# Nanobody mutations against an Mrr domain-containing protein

The target was a type IV restriction endonuclease Mrr domain-containing protein, possibly a single domain of it, and the binder was a 114-residue nanobody. All structures and binding effects here were model predictions, and experiments might show otherwise.

Target sequence: MNRSLPESQEHQDLVSMMVRHFEKEGYTAINADIPGMTKPAIIYGTNRNHVPDLTAMKSSTFIILEAETSDTILDDHTTSQWSLFADAARKAGGEFHVVVPKGSRSVAEQRAANLGISIDTIWTPK

Starting nanobody: QVQLVESGGGLVQVGGSLRLSCVVSGSVSNLFNIGWYRQAPGKRREMVADIYGNGSTNYAGSVKGRFTISRDNAKKTSYLQMNNVKPEDTGVYYCRLLYGGEYWGQGTQVTVSS

Structure prediction before any mutation:
Amino acid sequence: MNRSLPESQEHQDLVSMMVRHFEKEGYTAINADIPGMTKPAIIYGTNRNHVPDLTAMKSSTFIILEAETSDTILDDHTTSQWSLFADAARKAGGEFHVVVPKGSRSVAEQRAANLGISIDTIWTPK
Amino acid sequence: QVQLVESGGGLVQVGGSLRLSCVVSGSVSNLFNIGWYRQAPGKRREMVADIYGNGSTNYAGSVKGRFTISRDNAKKTSYLQMNNVKPEDTGVYYCRLLYGGEYWGQGTQVTVSS
């Protein structure tokens, strides 16, 4: 039985890419779960609590963002995170975003549809 | 600069009631989520209740039915009505605001005496 593994370098690279992109685009209050940055606030749920990979403000809109690699999109943990964050974003009047690797957009869209989850924006690297 | 100030703490007898207030000041356009958390000596801070911008509320199981969270958006204030308090409700109560990131107040002490 494998112990829990730390977040992959690919995952961290996706989060870092979004931090840089959000900074360029004028987002503010950017918090990210990567070395050297302030971690995002924990979001409390009924069953499980989760810390987003990235939170930010786009003007007056609160953004919750999750990064997924191609091998994690279908995990049960991802289901729990997306359900919680999409619901929190909706109740707050904010947005839920996801970033995935190039070529994984369709899988992420299909997963969200199967779960009945609304994702406001799906990001991919060029 | 966003600031949160709790008030209303104090000594309350078992079975009694107390109302906490958290006033938010600064340039804040929306209280996306505001909530109450508590910490007893030697224990981790735990969620008590929160309320979202659309009015949806969540409560810890240990306080459900006894505590009520509310908000007044015009005053940028959250209230925690604590009824039928128990000794295990003793602790420092903090409010937390989600607004991009998170902001915390300095806390207000609640002590339930038997």
């Amino acid at each position: 039985m494998n112990r829990s593994l730390p977040e992959s370098q690919e995952h961290q690279d996706l989060v870092s890419m979004m931090v840089r992109h959000f900074e360029k685009e004028g987002y503010t209050a950017i918090n990210a779960d990567i070395p050297g940055m302030t971690k995002p606030a924990i979001i409390y749920g009924t069953n499980r609590n989760h810390v987003p990979d990235l939170t930010a403000m786009k003007s007056s809109t609160f953004i919750i963002l999750e990064a997924e690699t191609s091998d994690t999109i279908l995990d049960d943990h991802t289901t729990s995170q997306w359900s919680l964050f999409a619901d929190a974003a909706r109740k707050a009047g904010g947005e839920f975003h996801v970033v995935v690797p190039k070529g994984s957009r369709s899988v992420a869209e299909q997963r969200a549809a199967n779960l009945g989850i609304s994702i406001d924006t799906i990001w991919t690297p060029k | 600069q966003v600031q949160l100030v709790e008030s209303g703490g104090g000594l309350v007898q078992v079975g009694g009631s107390l109302r906490l207030s958290c006033v938010v000041s600064g340039s804040v356009s929306n209280l996306f989520n505001i909530g109450w958390y508590r910490q007893a000596p030697g224990k981790r801070r735990e969620m008590v209740a929160d309320i979202y911008g659309n009015g949806s509320t969540n409560y810890a199981g240990s306080v459900k039915g006894r505590f009520t969270i509310s908000r007044d958006n015009a005053k940028k204030t959250s209230y925690l009505q604590m009824n039928n308090v128990k000794p295990e409700d003793t602790g420092v109560y903090y409010c937390r605001l989600l607004y991009g990131g998170e902001y915390w107040g300095q806390g207000t002490q609640v002590t339930v005496s038997s």

Numbering ran sequentially along each chain, without an antibody scheme. In the starting design, CDR1 residue Phe32 lay against target Met57, Phe62 and Ala92. CDR2 met a target helix at Ala88, Lys91 and Ala92, while framework residues Tyr37 and Met47 rested on target Tyr44. CDR3 reached target Ala41, Ile42, Thr55 and Met57.

Each mutant was built on and compared with the parent sequence, meaning the best design so far. All mutations were in the nanobody.

## Ser56Glu and Leu98Tyr

Together, Ser56Glu and Leu98Tyr were expected to weaken the complex greatly. Ser56 had rested on target Lys91, and Leu98 had grazed target Ala41 and Ile43. The mutant had no reliable pose, so neither the new charge nor the larger ring could be singled out.

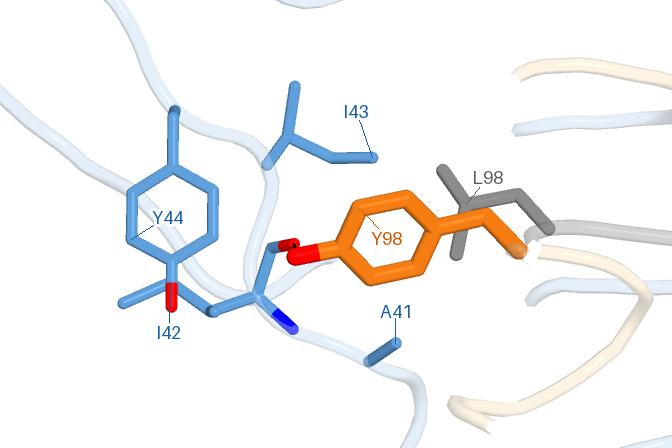
Leu98Tyr beside target Ala41, Ile42, Ile43 and Tyr44, with the old side chain gray, the new one orange and target residues blue. Throughout, dashed lines are the polar contacts of just the one model drawn; the text goes by what most predictions agree on, which may be fewer bonds.

## Gly53Ser and Ser56Val

Once Gly53Ser and Ser56Val were introduced, predicted binding was about the same. Ser53 added hydrogen bonds to the backbone of target Lys91 and Ala92, and Val56 leaned on Lys91 as serine had. The new bonds may only have repaid the cost of displacing water. Neither mutation was kept.

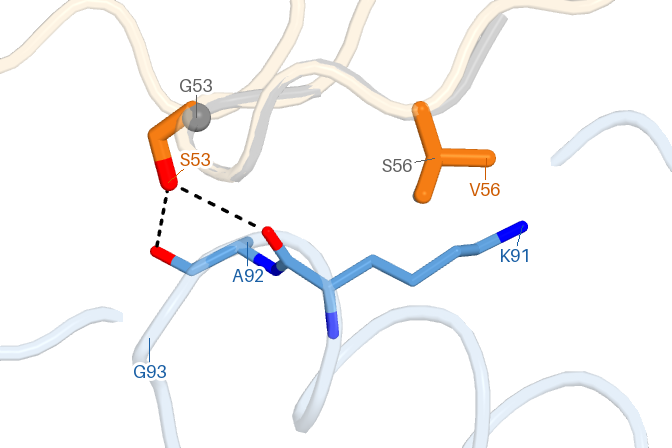
Gly53Ser and Ser56Val beside target Lys91, Ala92 and Gly93.

## Arg96Phe

For the Arg96Phe mutant, predicted binding deteriorated sharply. Arg96 in CDR3 had hydrogen-bonded to the backbone of target Ile42. Phenylalanine lacked a side-chain donor, which may explain why the model could not place the mutant confidently.

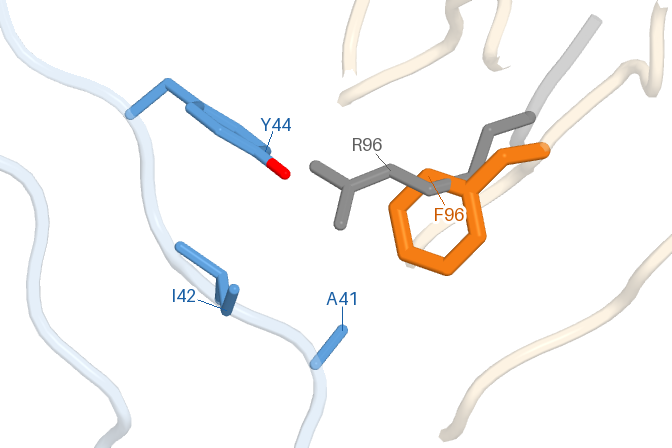
Arg96Phe beside target Ala41, Ile42 and Tyr44.

## Tyr99Phe and Gly100Phe

Relative to the parent sequence, Tyr99Phe with Gly100Phe made a far poorer predicted binder. Tyr99 had covered target Met57, and the Gly100 backbone had bonded to target Thr55. No dependable pose remained after this CDR3 stretch lost both a hydroxyl and a flexible glycine.

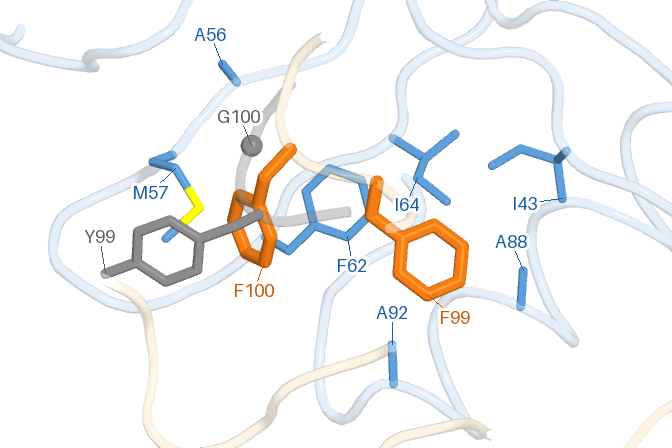
Tyr99Phe and Gly100Phe, overlaid on the parent pose, near target Met57, Phe62 and Ala92.

## Phe32Leu and Glu102Asp

Phe32Leu with Glu102Asp was expected to weaken the complex. Leu32 kept target Phe62 and Ala92 but lost Met57. Asp102 still touched target Ala41, and nanobody Leu98 gained contact with Phe62. Either shortened side chain could have been responsible.

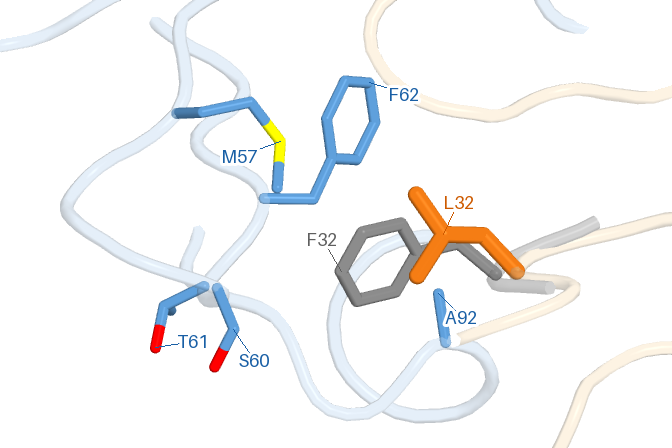
Phe32Leu beside target Met57, Phe62 and Ala92.

## Phe32Tyr

With Phe32Tyr introduced, the nanobody became a weaker binder in the model. Tyr32 retained target Met57, Phe62 and Ala92 and added a hydrogen bond to the target's Ser60 backbone. The contacts did not explain the loss, though a hydroxyl may have suited this nonpolar patch poorly.

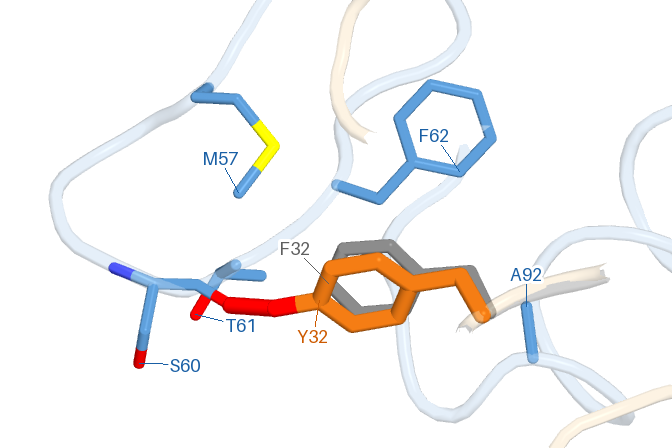
Phe32Tyr beside target Met57, Ser60, Phe62 and Ala92.

## Arg96Ile and Glu102Lys

For the mutant carrying Arg96Ile and Glu102Lys, computed binding fell steeply. The bond from Arg96 to target Ile42 was no longer possible, and the charge beside target Ala41 was reversed. The pose became uncertain, as with Arg96Phe, although Lys102 could also have contributed.

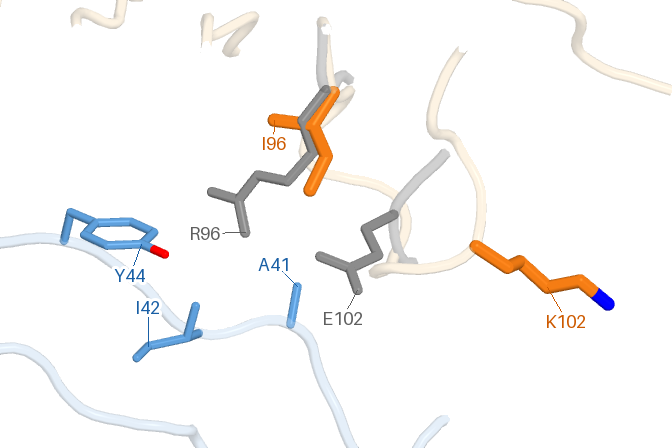
Arg96Ile and Glu102Lys, overlaid on the parent pose, near target Ala41, Ile42 and Tyr44.

## Asn54Leu and Asn58Gly

Against the parent sequence, Asn54Leu with Asn58Gly gave a much poorer predicted binder. Asn54 had lain on target Lys91, bonding backbone to backbone, while Asn58 had only brushed it. No credible pose emerged, perhaps because the mutations altered the shape of CDR2.

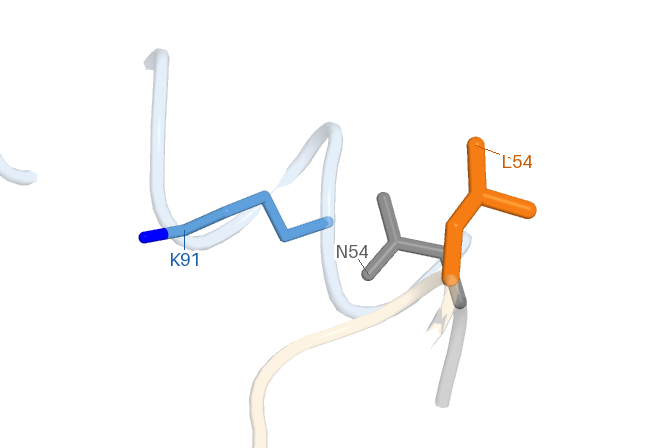
Asn54Leu, overlaid on the parent pose, beside target Lys91.

## Gly53Leu and Gly101Ser

Gly53Leu with Gly101Ser was expected to strengthen the complex. Both glycines had scarcely reached the target. Leu53 now packed against target Ala92, which nanobody Phe32 released, and Ser101 hydrogen-bonded to target Asn31. Either the nonpolar cover or the polar bond could have helped. This mutant became the parent sequence.

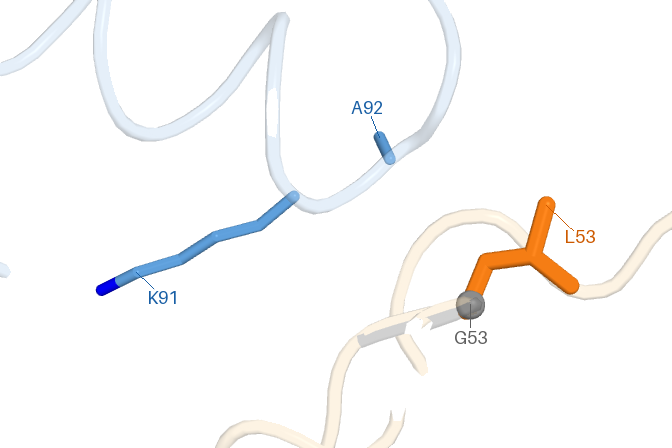
Gly53Leu beside target Lys91 and Ala92.

## Tyr52Leu and Leu53Val

Once Tyr52Leu and Leu53Val were introduced, the nanobody became a far weaker predicted binder. Tyr52 had spanned target Ala88, Lys91 and Ala92, with Leu53 also on Ala92. The model found no trustworthy pose, possibly because the smaller pair covered too little of the helix.

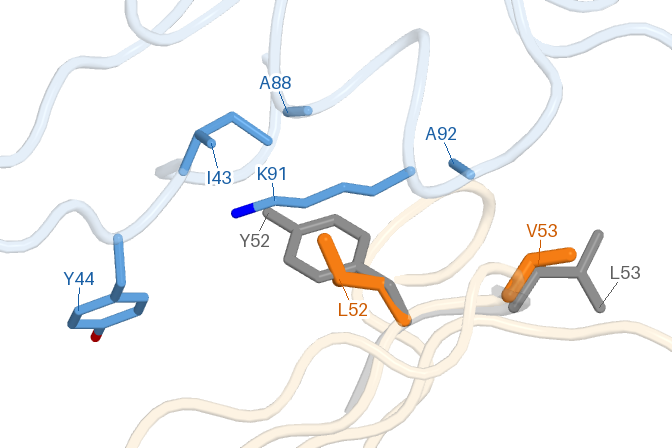
Tyr52Leu and Leu53Val, overlaid on the parent pose, near target Ala88, Lys91 and Ala92.

## Tyr99Phe

For Tyr99Phe alone, modelled binding deteriorated severely, and the pose was again uncertain. Only a hydroxyl had been removed, which suggested that it mattered. Tyr99's packing against target Met57 did not explain why.

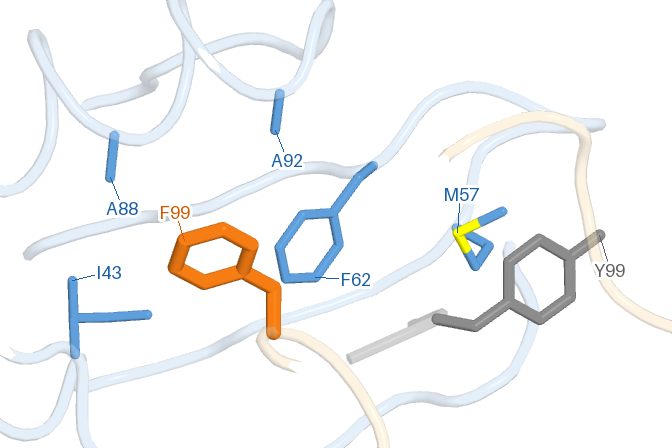
Tyr99Phe, overlaid on the parent pose, near target Ile43, Met57 and Phe62.

## Phe32Leu

Relative to the parent sequence, Phe32Leu made a better predicted binder. Leu32 held target Met57 and Phe62 as phenylalanine had, and nanobody Leu98 also reached Phe62. The earlier loss with this mutation may therefore have reflected Glu102Asp or the absence of Leu53 and Ser101. Leu32 was carried forward.

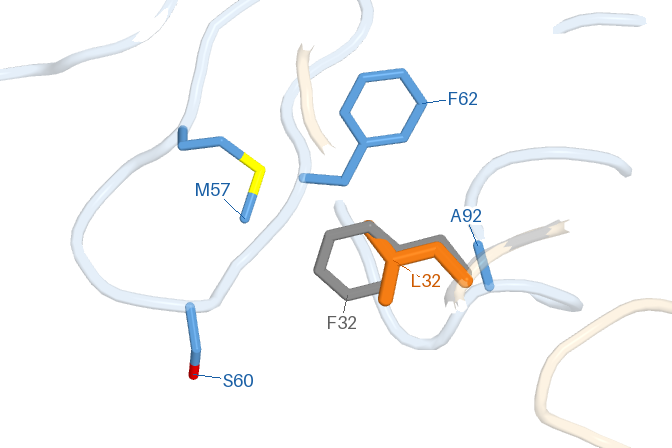
Phe32Leu beside target Met57, Ser60, Phe62 and Ala92.

## Asn33Ile and Asn54Asp

Asn33Ile with Asn54Asp was expected to strengthen the complex. Asn33 had made no lasting contact, whereas Ile33 packed against target Ala92. Asp54 preserved the packing and backbone bond with target Lys91, whose positive charge plausibly suited it. Nanobody Gly100 gained backbone bonds to target Asn31 and Thr55, and Leu98 traded target Phe62 for Ala41. Both mutations entered the parent sequence, their separate effects unknown.

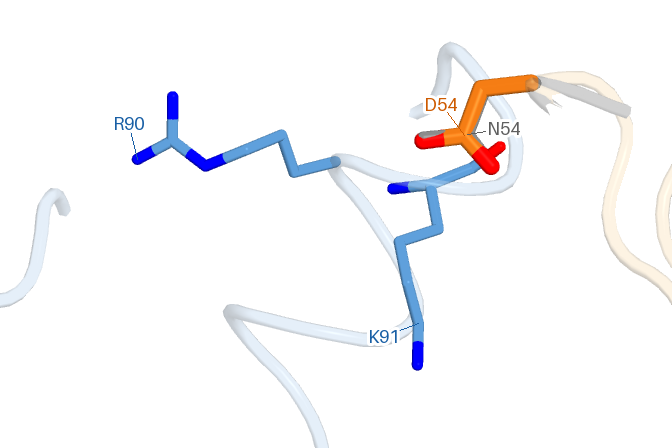
Asn54Asp beside target Arg90 and Lys91.

## Asp50Ile and Asp54Pro

With Asp50Ile and Asp54Pro in place, predicted binding became far weaker. Position 50 lost its faint contact with target Tyr44. The pose shifted, taking Pro54 from target Lys91 to Asn31, Thr55, Ala56, Met57 and Phe62. Nanobody Met47 left Tyr44, and Tyr52 left target Ala88. Proline's rigid backbone, lacking an amide hydrogen, may have disrupted CDR2.

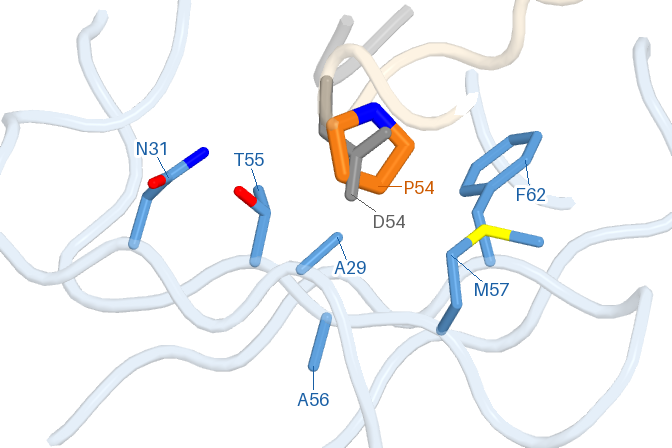
Asp54Pro, with the parent overlaid on the new pose, near target Asn31, Thr55, Met57 and Phe62.

## Tyr52Arg

For the Tyr52Arg mutant, predicted binding dropped heavily. Arg52 bonded to the backbone of target Tyr44 and still touched Lys91, but lost Ala88. A flexible cation next to that lysine was probably a poor substitute for an aromatic ring.

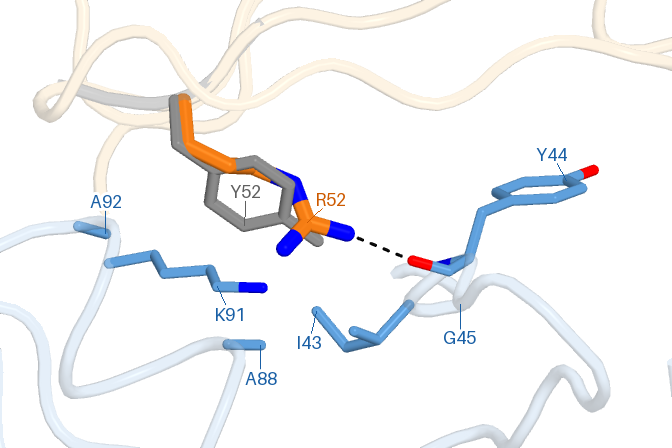
Tyr52Arg beside target Tyr44, Ala88 and Lys91.

## Ile33Phe and Ser101Met

Compared with the parent sequence, Ile33Phe with Ser101Met gave a far poorer modelled binder. Phe33 lay on target Ile43 instead of Ala92. Met101 gave up the hydrogen bond to target Asn31, and nanobody Gly100 lost its bond to target Thr55. Either larger side chain may have fitted badly.

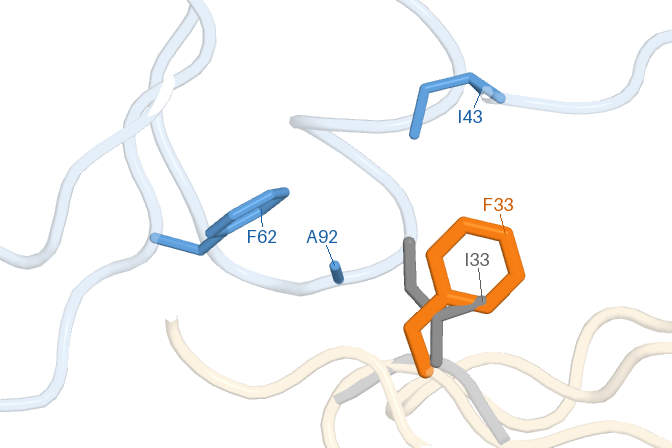
Ile33Phe beside target Ile43, Phe62 and Ala92.

## Tyr52Ile and Tyr99Arg

Tyr52Ile with Tyr99Arg was expected to weaken the complex greatly. Ile52 touched target Lys91 and Ala92 but missed Ala88, and Arg99 only skimmed target Met57 and Ser60. Nanobody Ile33 left Ala92, and Leu53 lost a backbone bond to Lys91. The result fitted a preference for tyrosine at both positions.

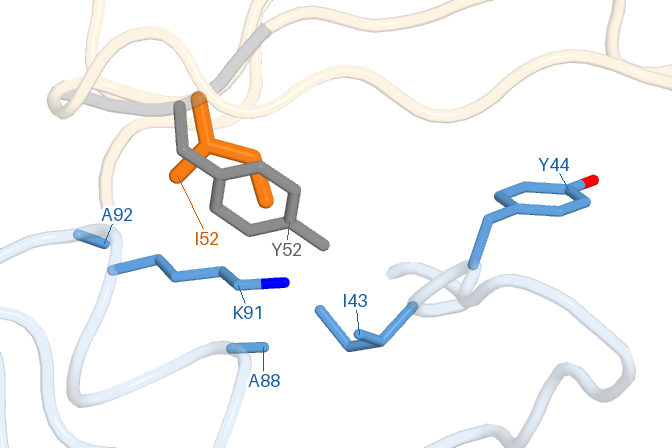
Tyr52Ile beside target Ala88, Lys91 and Ala92.

## Gly100Tyr

Once Gly100Tyr was introduced, the nanobody became a weaker predicted binder. Tyr100 packed against target Ala29 and Met57 but forfeited glycine's backbone bonds to target Asn31 and Thr55. Nanobody Leu32, Ile33 and Leu53 also lost contacts, suggesting that the ring disturbed the wider fit.

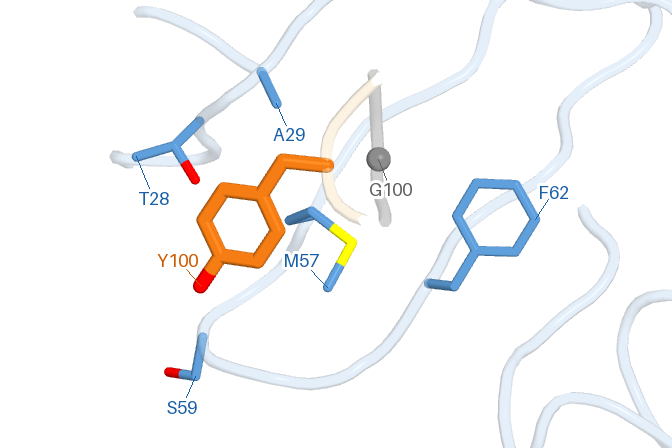
Gly100Tyr beside target Ala29, Met57 and Phe62.

## The resulting design

The best design carried Phe32Leu, Asn33Ile, Gly53Leu, Asn54Asp and Gly101Ser. It was predicted to bind far better than the starting nanobody, with a confidently modelled interface.

Final nanobody: QVQLVESGGGLVQVGGSLRLSCVVSGSVSNLLIIGWYRQAPGKRREMVADIYLDGSTNYAGSVKGRFTISRDNAKKTSYLQMNNVKPEDTGVYYCRLLYGSEYWGQGTQVTVSS

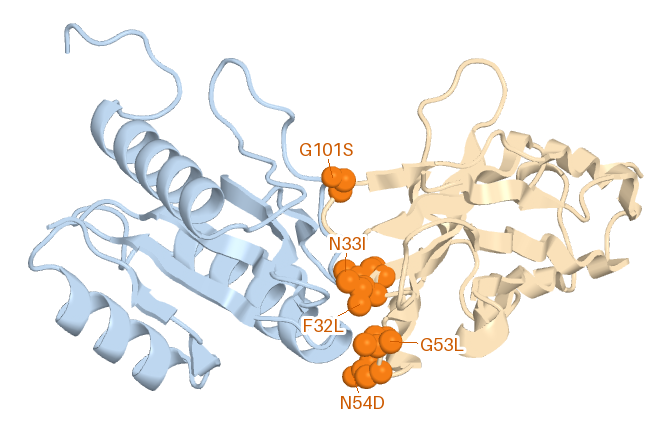
The whole final complex, with the target pale blue, the nanobody pale orange and the mutated side chains as orange spheres.

## What the target favored

The predictions favored aliphatic side chains on the target's nonpolar surface: Leu32 on Met57 and Phe62, and Ile33 and Leu53 on Ala92. At the target helix, they favored aromatic Tyr52 over Ala88 and Lys91, with Leu53 and Asp54 bonding to the Lys91 backbone. Framework Tyr37 and Met47 covered target Tyr44 but were never varied.

In CDR3, the preferred residues were Arg96 as a donor to the target's Ile42 backbone, Tyr99 with its hydroxyl intact, Gly100 bonding to target Asn31 and Thr55, and small, polar Ser101 beside Asn31. Support for positions 33, 53, 54 and 101 came only from paired mutations.

The predictions argued against replacing Tyr52, Arg96 or Tyr99, adding bulk at position 100, or placing tyrosine at 32. Pairs that included proline at 54 or larger residues at 33 and 101 also fared poorly. An added hydrogen bond did not by itself ensure better predicted binding.